Researcher: The target is a CheW-like domain-containing protein from an unclassified Alkalinema.

Target sequence: MNRSSLLTASITRTPITLDVGYLRVTLPHQIQAVLPMSSVQEVIAHPIHHITAIPNMPVSVLGLMNRRSQLLWLVDLANLLGIGGLELNSQTQSIVILKHNSLLVGCAVSAVEGMVQLTPDEFQAVPNHVPSSLLPYLRGCVVREENLLLILNPNAILQSPVLQL

Starting minibinder: MTKKEKIDLAFGILKYLSENNPPADKVEKVVKFIQELIRGKKPSSLSKYIDAEEALKLLKEDPEKFKEAMRKLFESL

The two are predicted to dock like this:
Amino acid sequence: MNRSSLLTASITRTPITLDVGYLRVTLPHQIQAVLPMSSVQEVIAHPIHHITAIPNMPVSVLGLMNRRSQLLWLVDLANLLGIGGLELNSQTQSIVILKHNSLLVGCAVSAVEGMVQLTPDEFQAVPNHVPSSLLPYLRGCVVREENLLLILNPNAILQSPVLQL
Amino acid sequence: MTKKEKIDLAFGILKYLSENNPPADKVEKVVKFIQELIRGKKPSSLSKYIDAEEALKLLKEDPEKFKEAMRKLFESL
């Protein structure tokens, strides 16, 4: 999208709410989630053997990875959410790199499905029976194409206590 | 069941999974049950022991009986 299109969009509609795409990902057990594209820096496949495990970290922290001369934490997203964990039995791993200001984190997922556009009137409120491990990272949920999608909070992921030593 | 009620039950089941860490093969079956519930199908593939409306009632009114019902469901899988 060129710079002129961005300026036109700012003039005619709110830039933070409308036409925001979401990245749809699959987590273990076929659980589906979305992340706002505004927080996604990139999607990569990364060799598992290039991940440096760090001792005495929470089980959701897979270790450190090097990307374009930057070190960043890599988390097992499903494990962070308390809904299981990845089986790391392939040579490469799908990773969604999240960014907010100077913070970066890699989120390992089972698969990246593509983009979906969601409108605020599709969102369901967070129910009372949400697992306590999931609640800090959940903005809400949506049913799209007869599937339940978890709407995740990327800033909560980036600022997760598991990343605080 | 309304859409909201189906979502409420789905998260209640996910909470049970998170707290009890059942075997992965059984978790896959239960996630399929949740997907069928959301799609509006009667989830006949899981168990004769759990009616979705009855499970929701227990979740709301007697969480300890909900946990027992879920344990029996997982045992039947």

Modeller: Every structure and outcome here is predicted, and none comes from measurement.

Researcher: Suppose Val31Met+Ile38Phe is introduced into the binder. What happens to binding?

Modeller: It likely improves greatly, making this the running best. The start has no reliable placement on the target. Now Phe38, in the binder's second helix, rests against target Val143, Glu146 and Leu148, while Met31 grazes target His29 and Ile31. The broad ring plausibly covers that largely nonpolar patch better, though the changes share the credit.

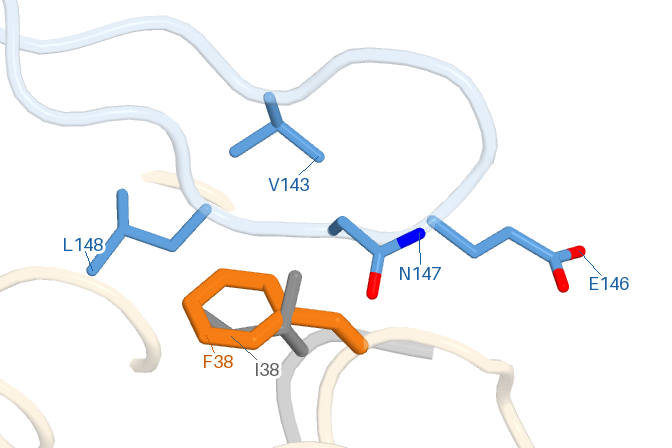
Ile38Phe near target Val143, Glu146 and Leu148, with the old side chain gray, the new one orange and target residues blue. In every panel, a dashed line is a polar contact in that particular model; the description keeps to bonds found in a majority of the models.

Researcher: In which direction does Phe11Ile+Ser18Leu push binding?

Modeller: Sharply downward in the prediction, with no dependable pose left. In the first helix, Phe11 sits among target Pro127, Val130, Leu138, Cys141 and Leu150. Ser18 touches target Pro131 and hydrogen-bonds to Ser133 and the Gly82 backbone. Isoleucine is smaller than the ring and leucine lacks a hydroxyl, so either could be responsible.

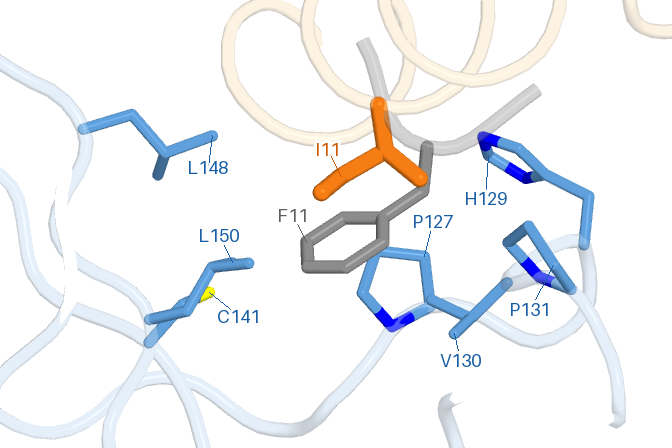
Phe11Ile near target Pro127, Val130, Cys141 and Leu150.

Researcher: Can Glu28Asn be regarded as beneficial?

Modeller: Yes, it is predicted to be, and it joins the running best. Glu28, in the second helix, has no lasting target contact, whereas Asn28 hydrogen-bonds to target His29. The shorter, neutral amide seems better placed to meet the histidine.

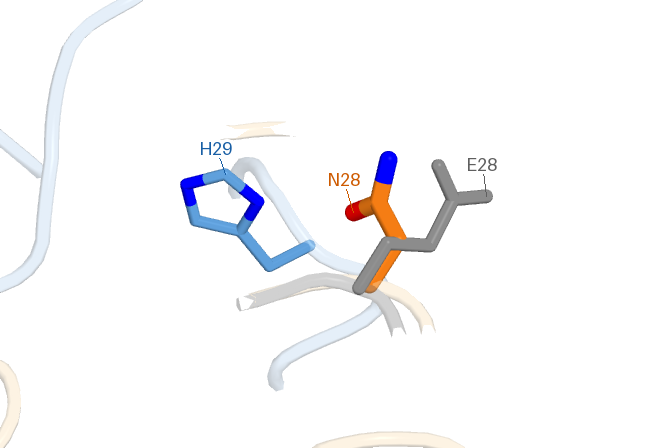
Glu28Asn beside target His29.

Researcher: Rate Ile7Val+Phe38Ile: helps, hurts, or neutral?

Modeller: It hurts the modelled binding badly. Ile7, in the first helix, lies against target Gln124, Pro127, Cys141 and Val143; valine meets only Leu148. Ile38 keeps target Val143 but loses Leu148, and binder Ser18 loses its bond to the target's Gly82 backbone. Shrinking both side chains probably loosens the fit.

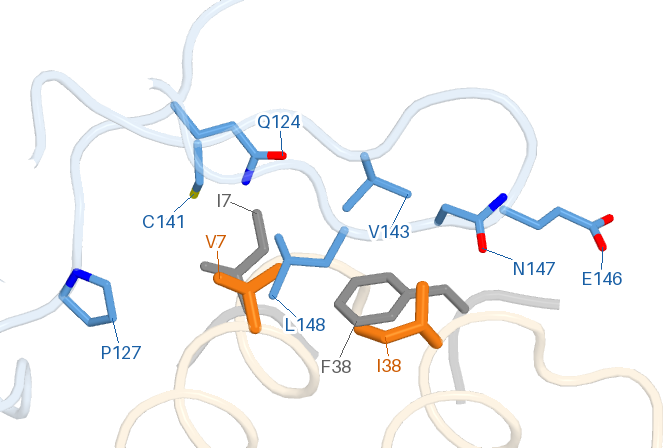
Ile7Val and Phe38Ile near target Gln124, Pro127, Val143 and Leu148.

Researcher: What would Asp8Leu+Arg39Lys do?

Modeller: Binding would probably weaken greatly, and the placement becomes uncertain. Asp8 leans on target His129, with a backbone hydrogen bond, and Arg39 lies against target Glu146. Leucine removes a polar group near the histidine, while lysine keeps the charge but loses arginine's flat tip. Their effects cannot be separated.

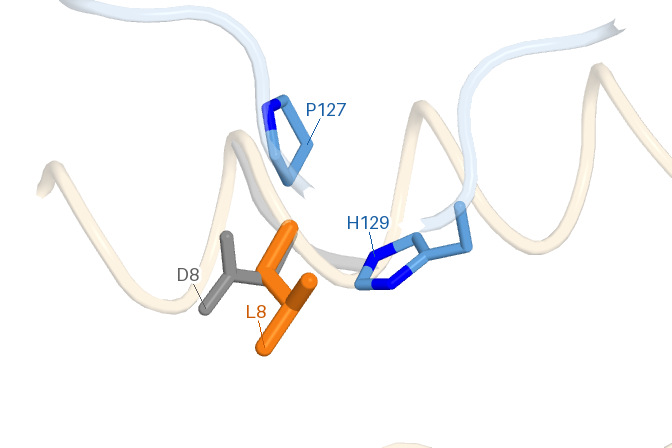
Asp8Leu near target Pro127 and His129, laid onto the earlier pose.

Researcher: Which way does Phe11Leu+Ala24Glu move binding?

Modeller: Far downward, by prediction, with no convincing pose. Ala24 only brushes target His29, whereas Phe11 occupies the hydrophobic patch around target Val130 and Leu150. I suspect leucine underfills that space, though the added charge may contribute.

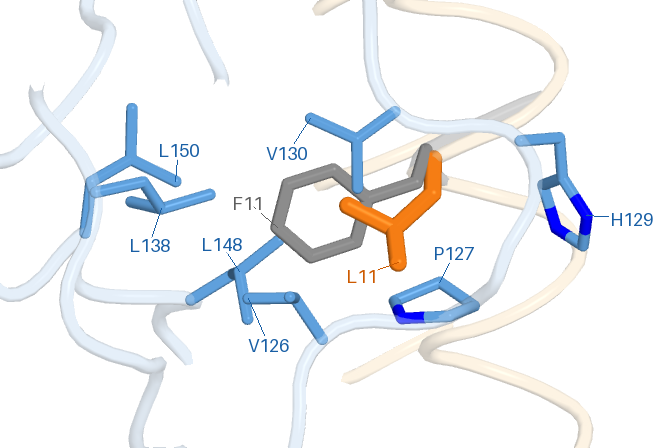
Phe11Leu near target Val130, Leu138 and Leu150, laid onto the earlier pose.

Researcher: Is Asp8Glu+Phe11Leu beneficial?

Modeller: No, it is expected to be very detrimental, again without a settled pose. Glutamate keeps Asp8's charge but lengthens the side chain beside target His129. Leucine at 11 has now fared poorly with different partners, which points toward the missing ring without clearing Asp8Glu.

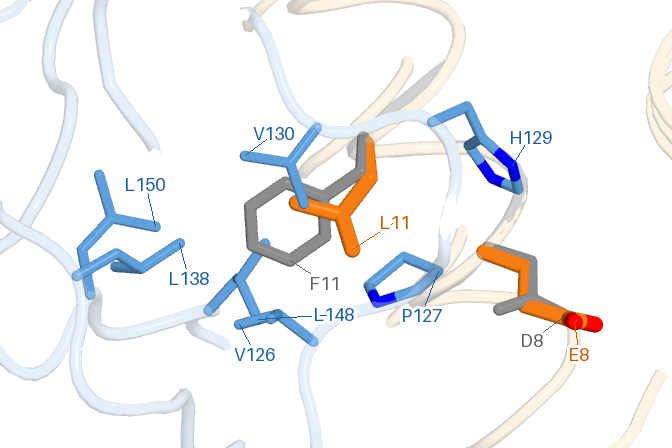
Asp8Glu and Phe11Leu near target His129, Val130 and Leu150, laid onto the earlier pose.

Researcher: Does Ile7Thr help, hurt, or do neither?

Modeller: It hurts predicted binding heavily. Threonine hydrogen-bonds to target Gln124 but gives up isoleucine's packing there and on Pro127, Cys141 and Val143. Binder Ser18 also loses its bonds to target Gly82 and Ser133. A polar contact apparently cannot replace the nonpolar bulk that seats this helix.

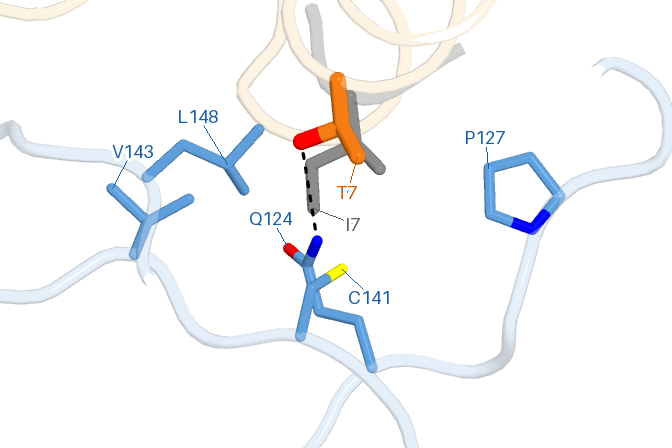
Ile7Thr near target Gln124, Pro127, Cys141 and Val143.

Researcher: Suppose we introduce Leu17Ile+Lys67Glu. What happens?

Modeller: Binding likely improves, and both changes enter the running best. Position 17 is in the first helix and 67 in the fourth. Neither holds a steady target contact before or after, so contacts do not explain the gain.

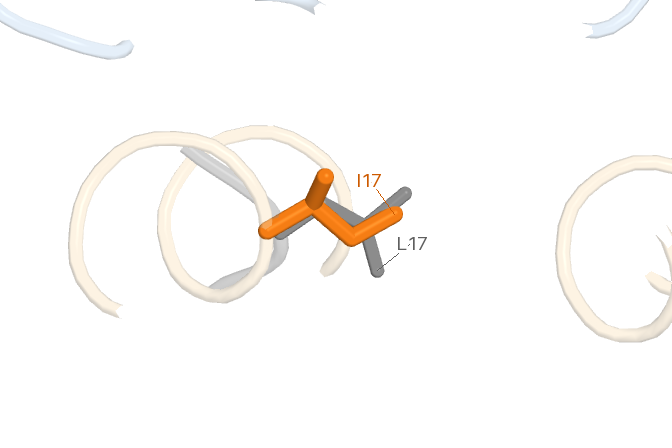
Leu17Ile, with no target residue close enough to draw.

Researcher: In which direction does Phe11Ile alone push binding?

Modeller: Steeply downward in the model, with no trustworthy placement. Phe11 now touches target Leu134 as well as Pro127, Val130, Leu138, Cys141 and Leu150. This variant isolates the position: hydrophobicity is not enough, and the ring's size and flat shape probably matter.

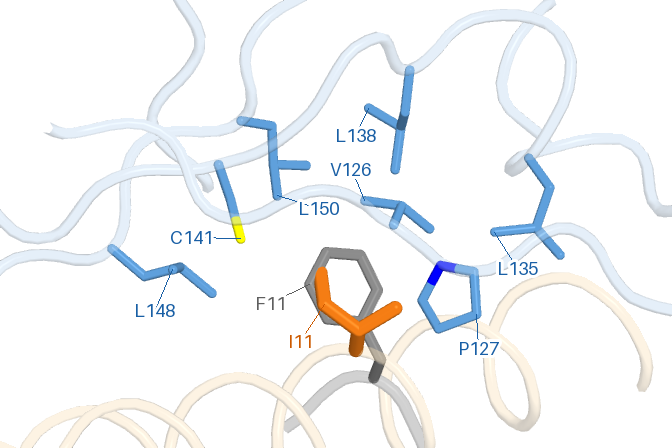
Phe11Ile near target Pro127, Leu138, Cys141 and Leu150.

Researcher: Can Ile7Gly+Gly12Asn be considered beneficial?

Modeller: No, it is predicted to be severely detrimental, leaving the pose unresolved. Glycine removes the side chain covering target Pro127, Cys141 and Val143, and may destabilize the helix. Asparagine adds bulk where Gly12 skims target His129. The threonine result makes position 7 the likelier cause.

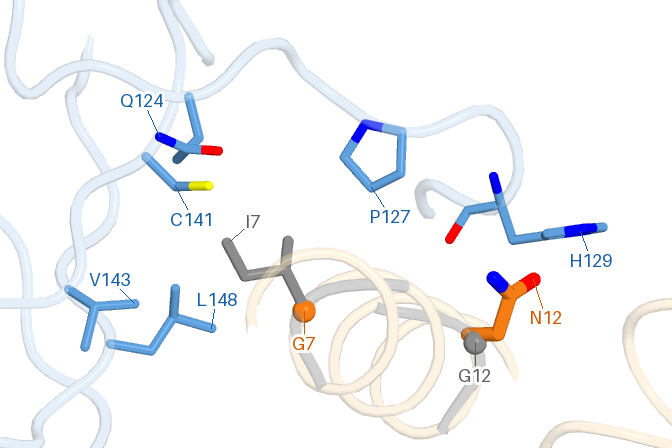
Ile7Gly and Gly12Asn near target Pro127, His129 and Val143, laid onto the earlier pose.

Researcher: How do you rate Lys15Glu+Val27Ile?

Modeller: Neutral in the prediction, so neither is kept. Like lysine, Glu15 lies along target His129, Val130 and Pro131, and it adds a hydrogen bond to His129. Ile27 touches target His29 as valine does, and binder Leu14 settles against target Pro131. The tolerated charge reversal suggests that position 15 works mainly through its carbon chain.

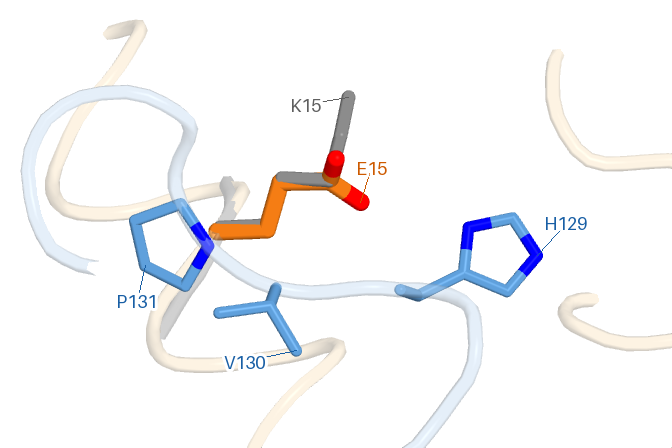
Lys15Glu beside target His129, Val130 and Pro131.

Researcher: What would happen with Arg39Tyr?

Modeller: Binding would probably weaken a great deal. Both side chains rest on target Glu146, so the contacts alone do not account for it. Losing positive charge beside the glutamate is a possibility, although the earlier variant containing Lys39 kept that charge and also did poorly.

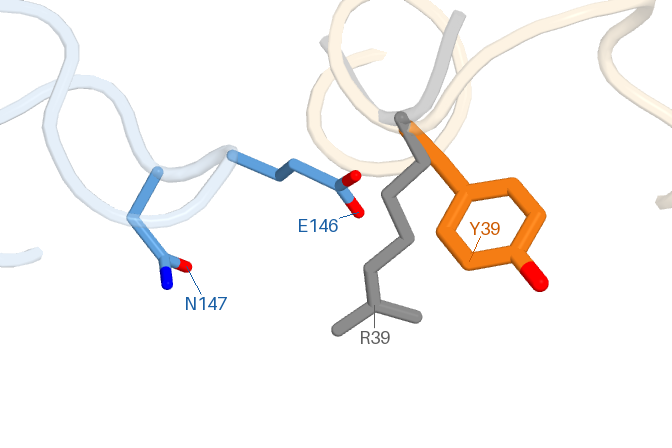
Arg39Tyr near target Glu146 and Asn147.

Researcher: Where does Lys15Trp+Phe38Lys take binding?

Modeller: Far down, as computed, with no clear pose. Tryptophan may crowd the target's His129 to Pro131 loop, where slender side chains fit. Lysine replaces the ring covering target Val143, Glu146 and Leu148, and its charge may suit the nonpolar part poorly. Either could explain the loss.

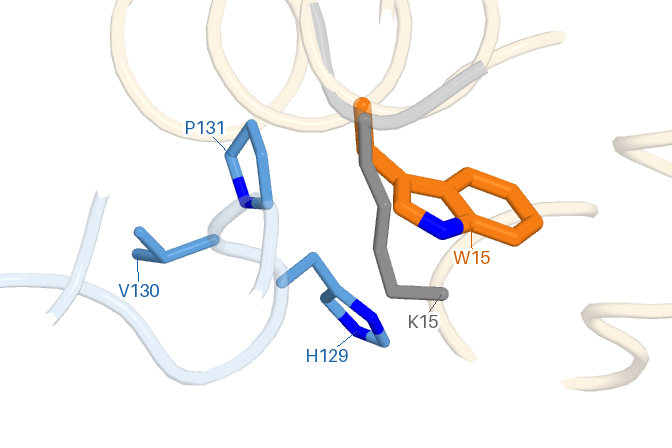
Lys15Trp near target His129, Val130 and Pro131, laid onto the earlier pose.

Researcher: Is Ile7Val+Phe11Glu beneficial?

Modeller: No, it is expected to be highly detrimental, and no reliable complex emerges. Valine shortens the side chain against target Cys141 and Val143. Glutamate puts a charge among target Val130, Leu138 and Leu150, where shedding its water would likely be costly.

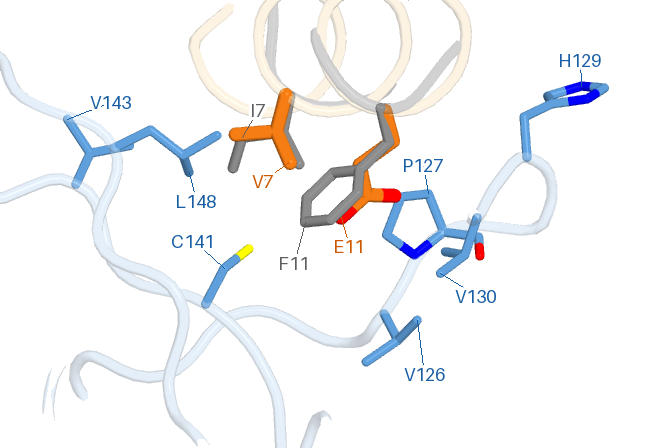
Ile7Val and Phe11Glu near target Pro127, Val130 and Cys141, laid onto the earlier pose.

Researcher: Rate Leu14His+Leu59Glu.

Modeller: It hurts greatly in the prediction, and the placement is no longer dependable. Leu14 lightly touches target Ile31 and Pro131, while Leu59, in the third helix, rests on target His129. Making both polar could disturb these contacts or the binder's own packing.

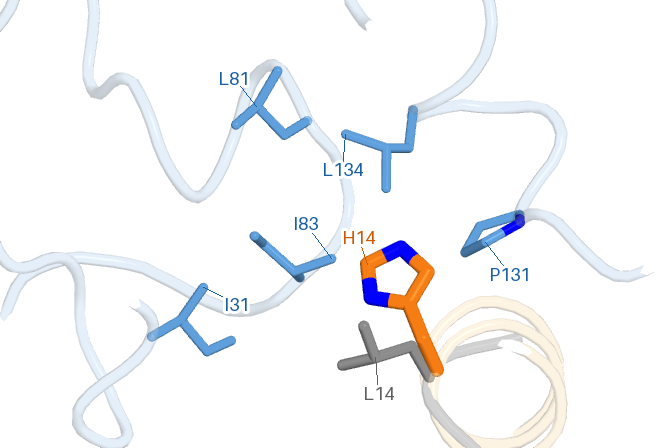
Leu14His near target Ile31, Pro131 and Leu134, laid onto the earlier pose.

Researcher: Suppose Phe11His+Gly12Asp is introduced. What follows?

Modeller: Binding probably weakens greatly, and the binder adopts a different pose. His11 leaves the hydrophobic patch to touch target Trp73 and Leu165, hydrogen-bonding to Trp73. Asp12 has no lasting contact, where glycine grazed target His129. A smaller, polar ring seems a poor substitute, though aspartate may share the blame.

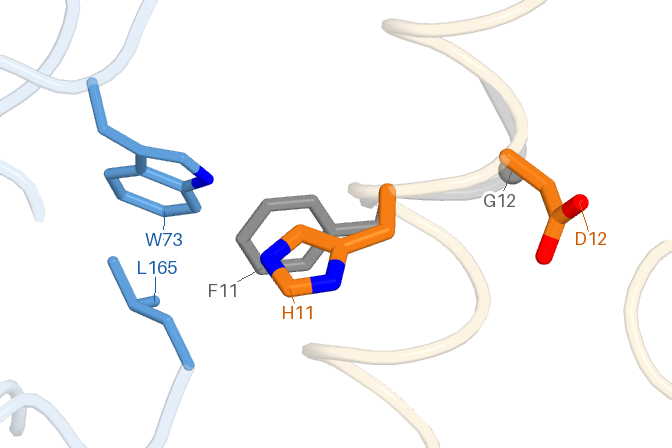
Phe11His and Gly12Asp with target Trp73 and Leu165, the old binder laid onto the new pose.

Researcher: Which design is best overall?

Modeller: The one carrying Leu17Ile+Glu28Asn+Val31Met+Ile38Phe+Lys67Glu. It has a confidently modelled interface and is predicted to bind far better than the start.

Final sequence: MTKKEKIDLAFGILKYISENNPPADKVNKVMKFIQELFRGKKPSSLSKYIDAEEALKLLKEDPEKFEEAMRKLFESL

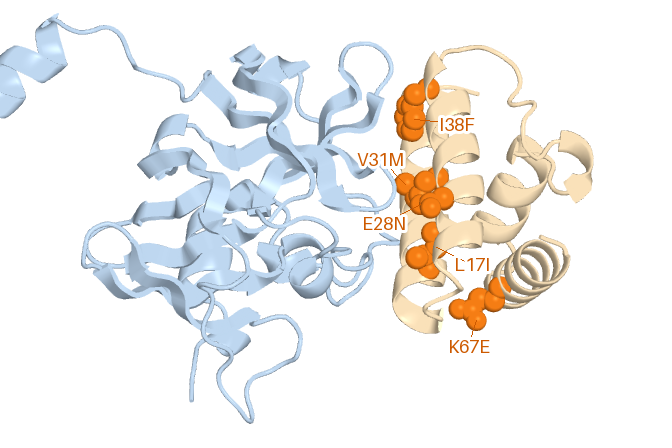
The final complex, with the target pale blue, the binder pale orange and side chains that differ from the start as orange spheres.

Researcher: What does this target want from a binder?

Modeller: The predictions favor a well-filled hydrophobic center: Phe11 among target Val130, Leu138 and Leu150, Ile7 against target Pro127, Cys141 and Val143, and Phe38 over target Val143 and Leu148. Positions 7 and 11 have evidence from single changes, while 38 changed only with partners.

Around that center, they favor Asn28 bonding to target His29 and Arg39 beside target Glu146. The best model also has Ser18 bonding to target Gly82 and Ser133, Gln35 bonding to target Asn147, Met31 on target Ile31 and Leu59 on target His129, though their individual worth is untested. Position 15 appears to accept a slender side chain of either charge.

The predictions argue against smaller, polar or charged replacements at 7, 11 and 38, and against trading their packing for a hydrogen bond.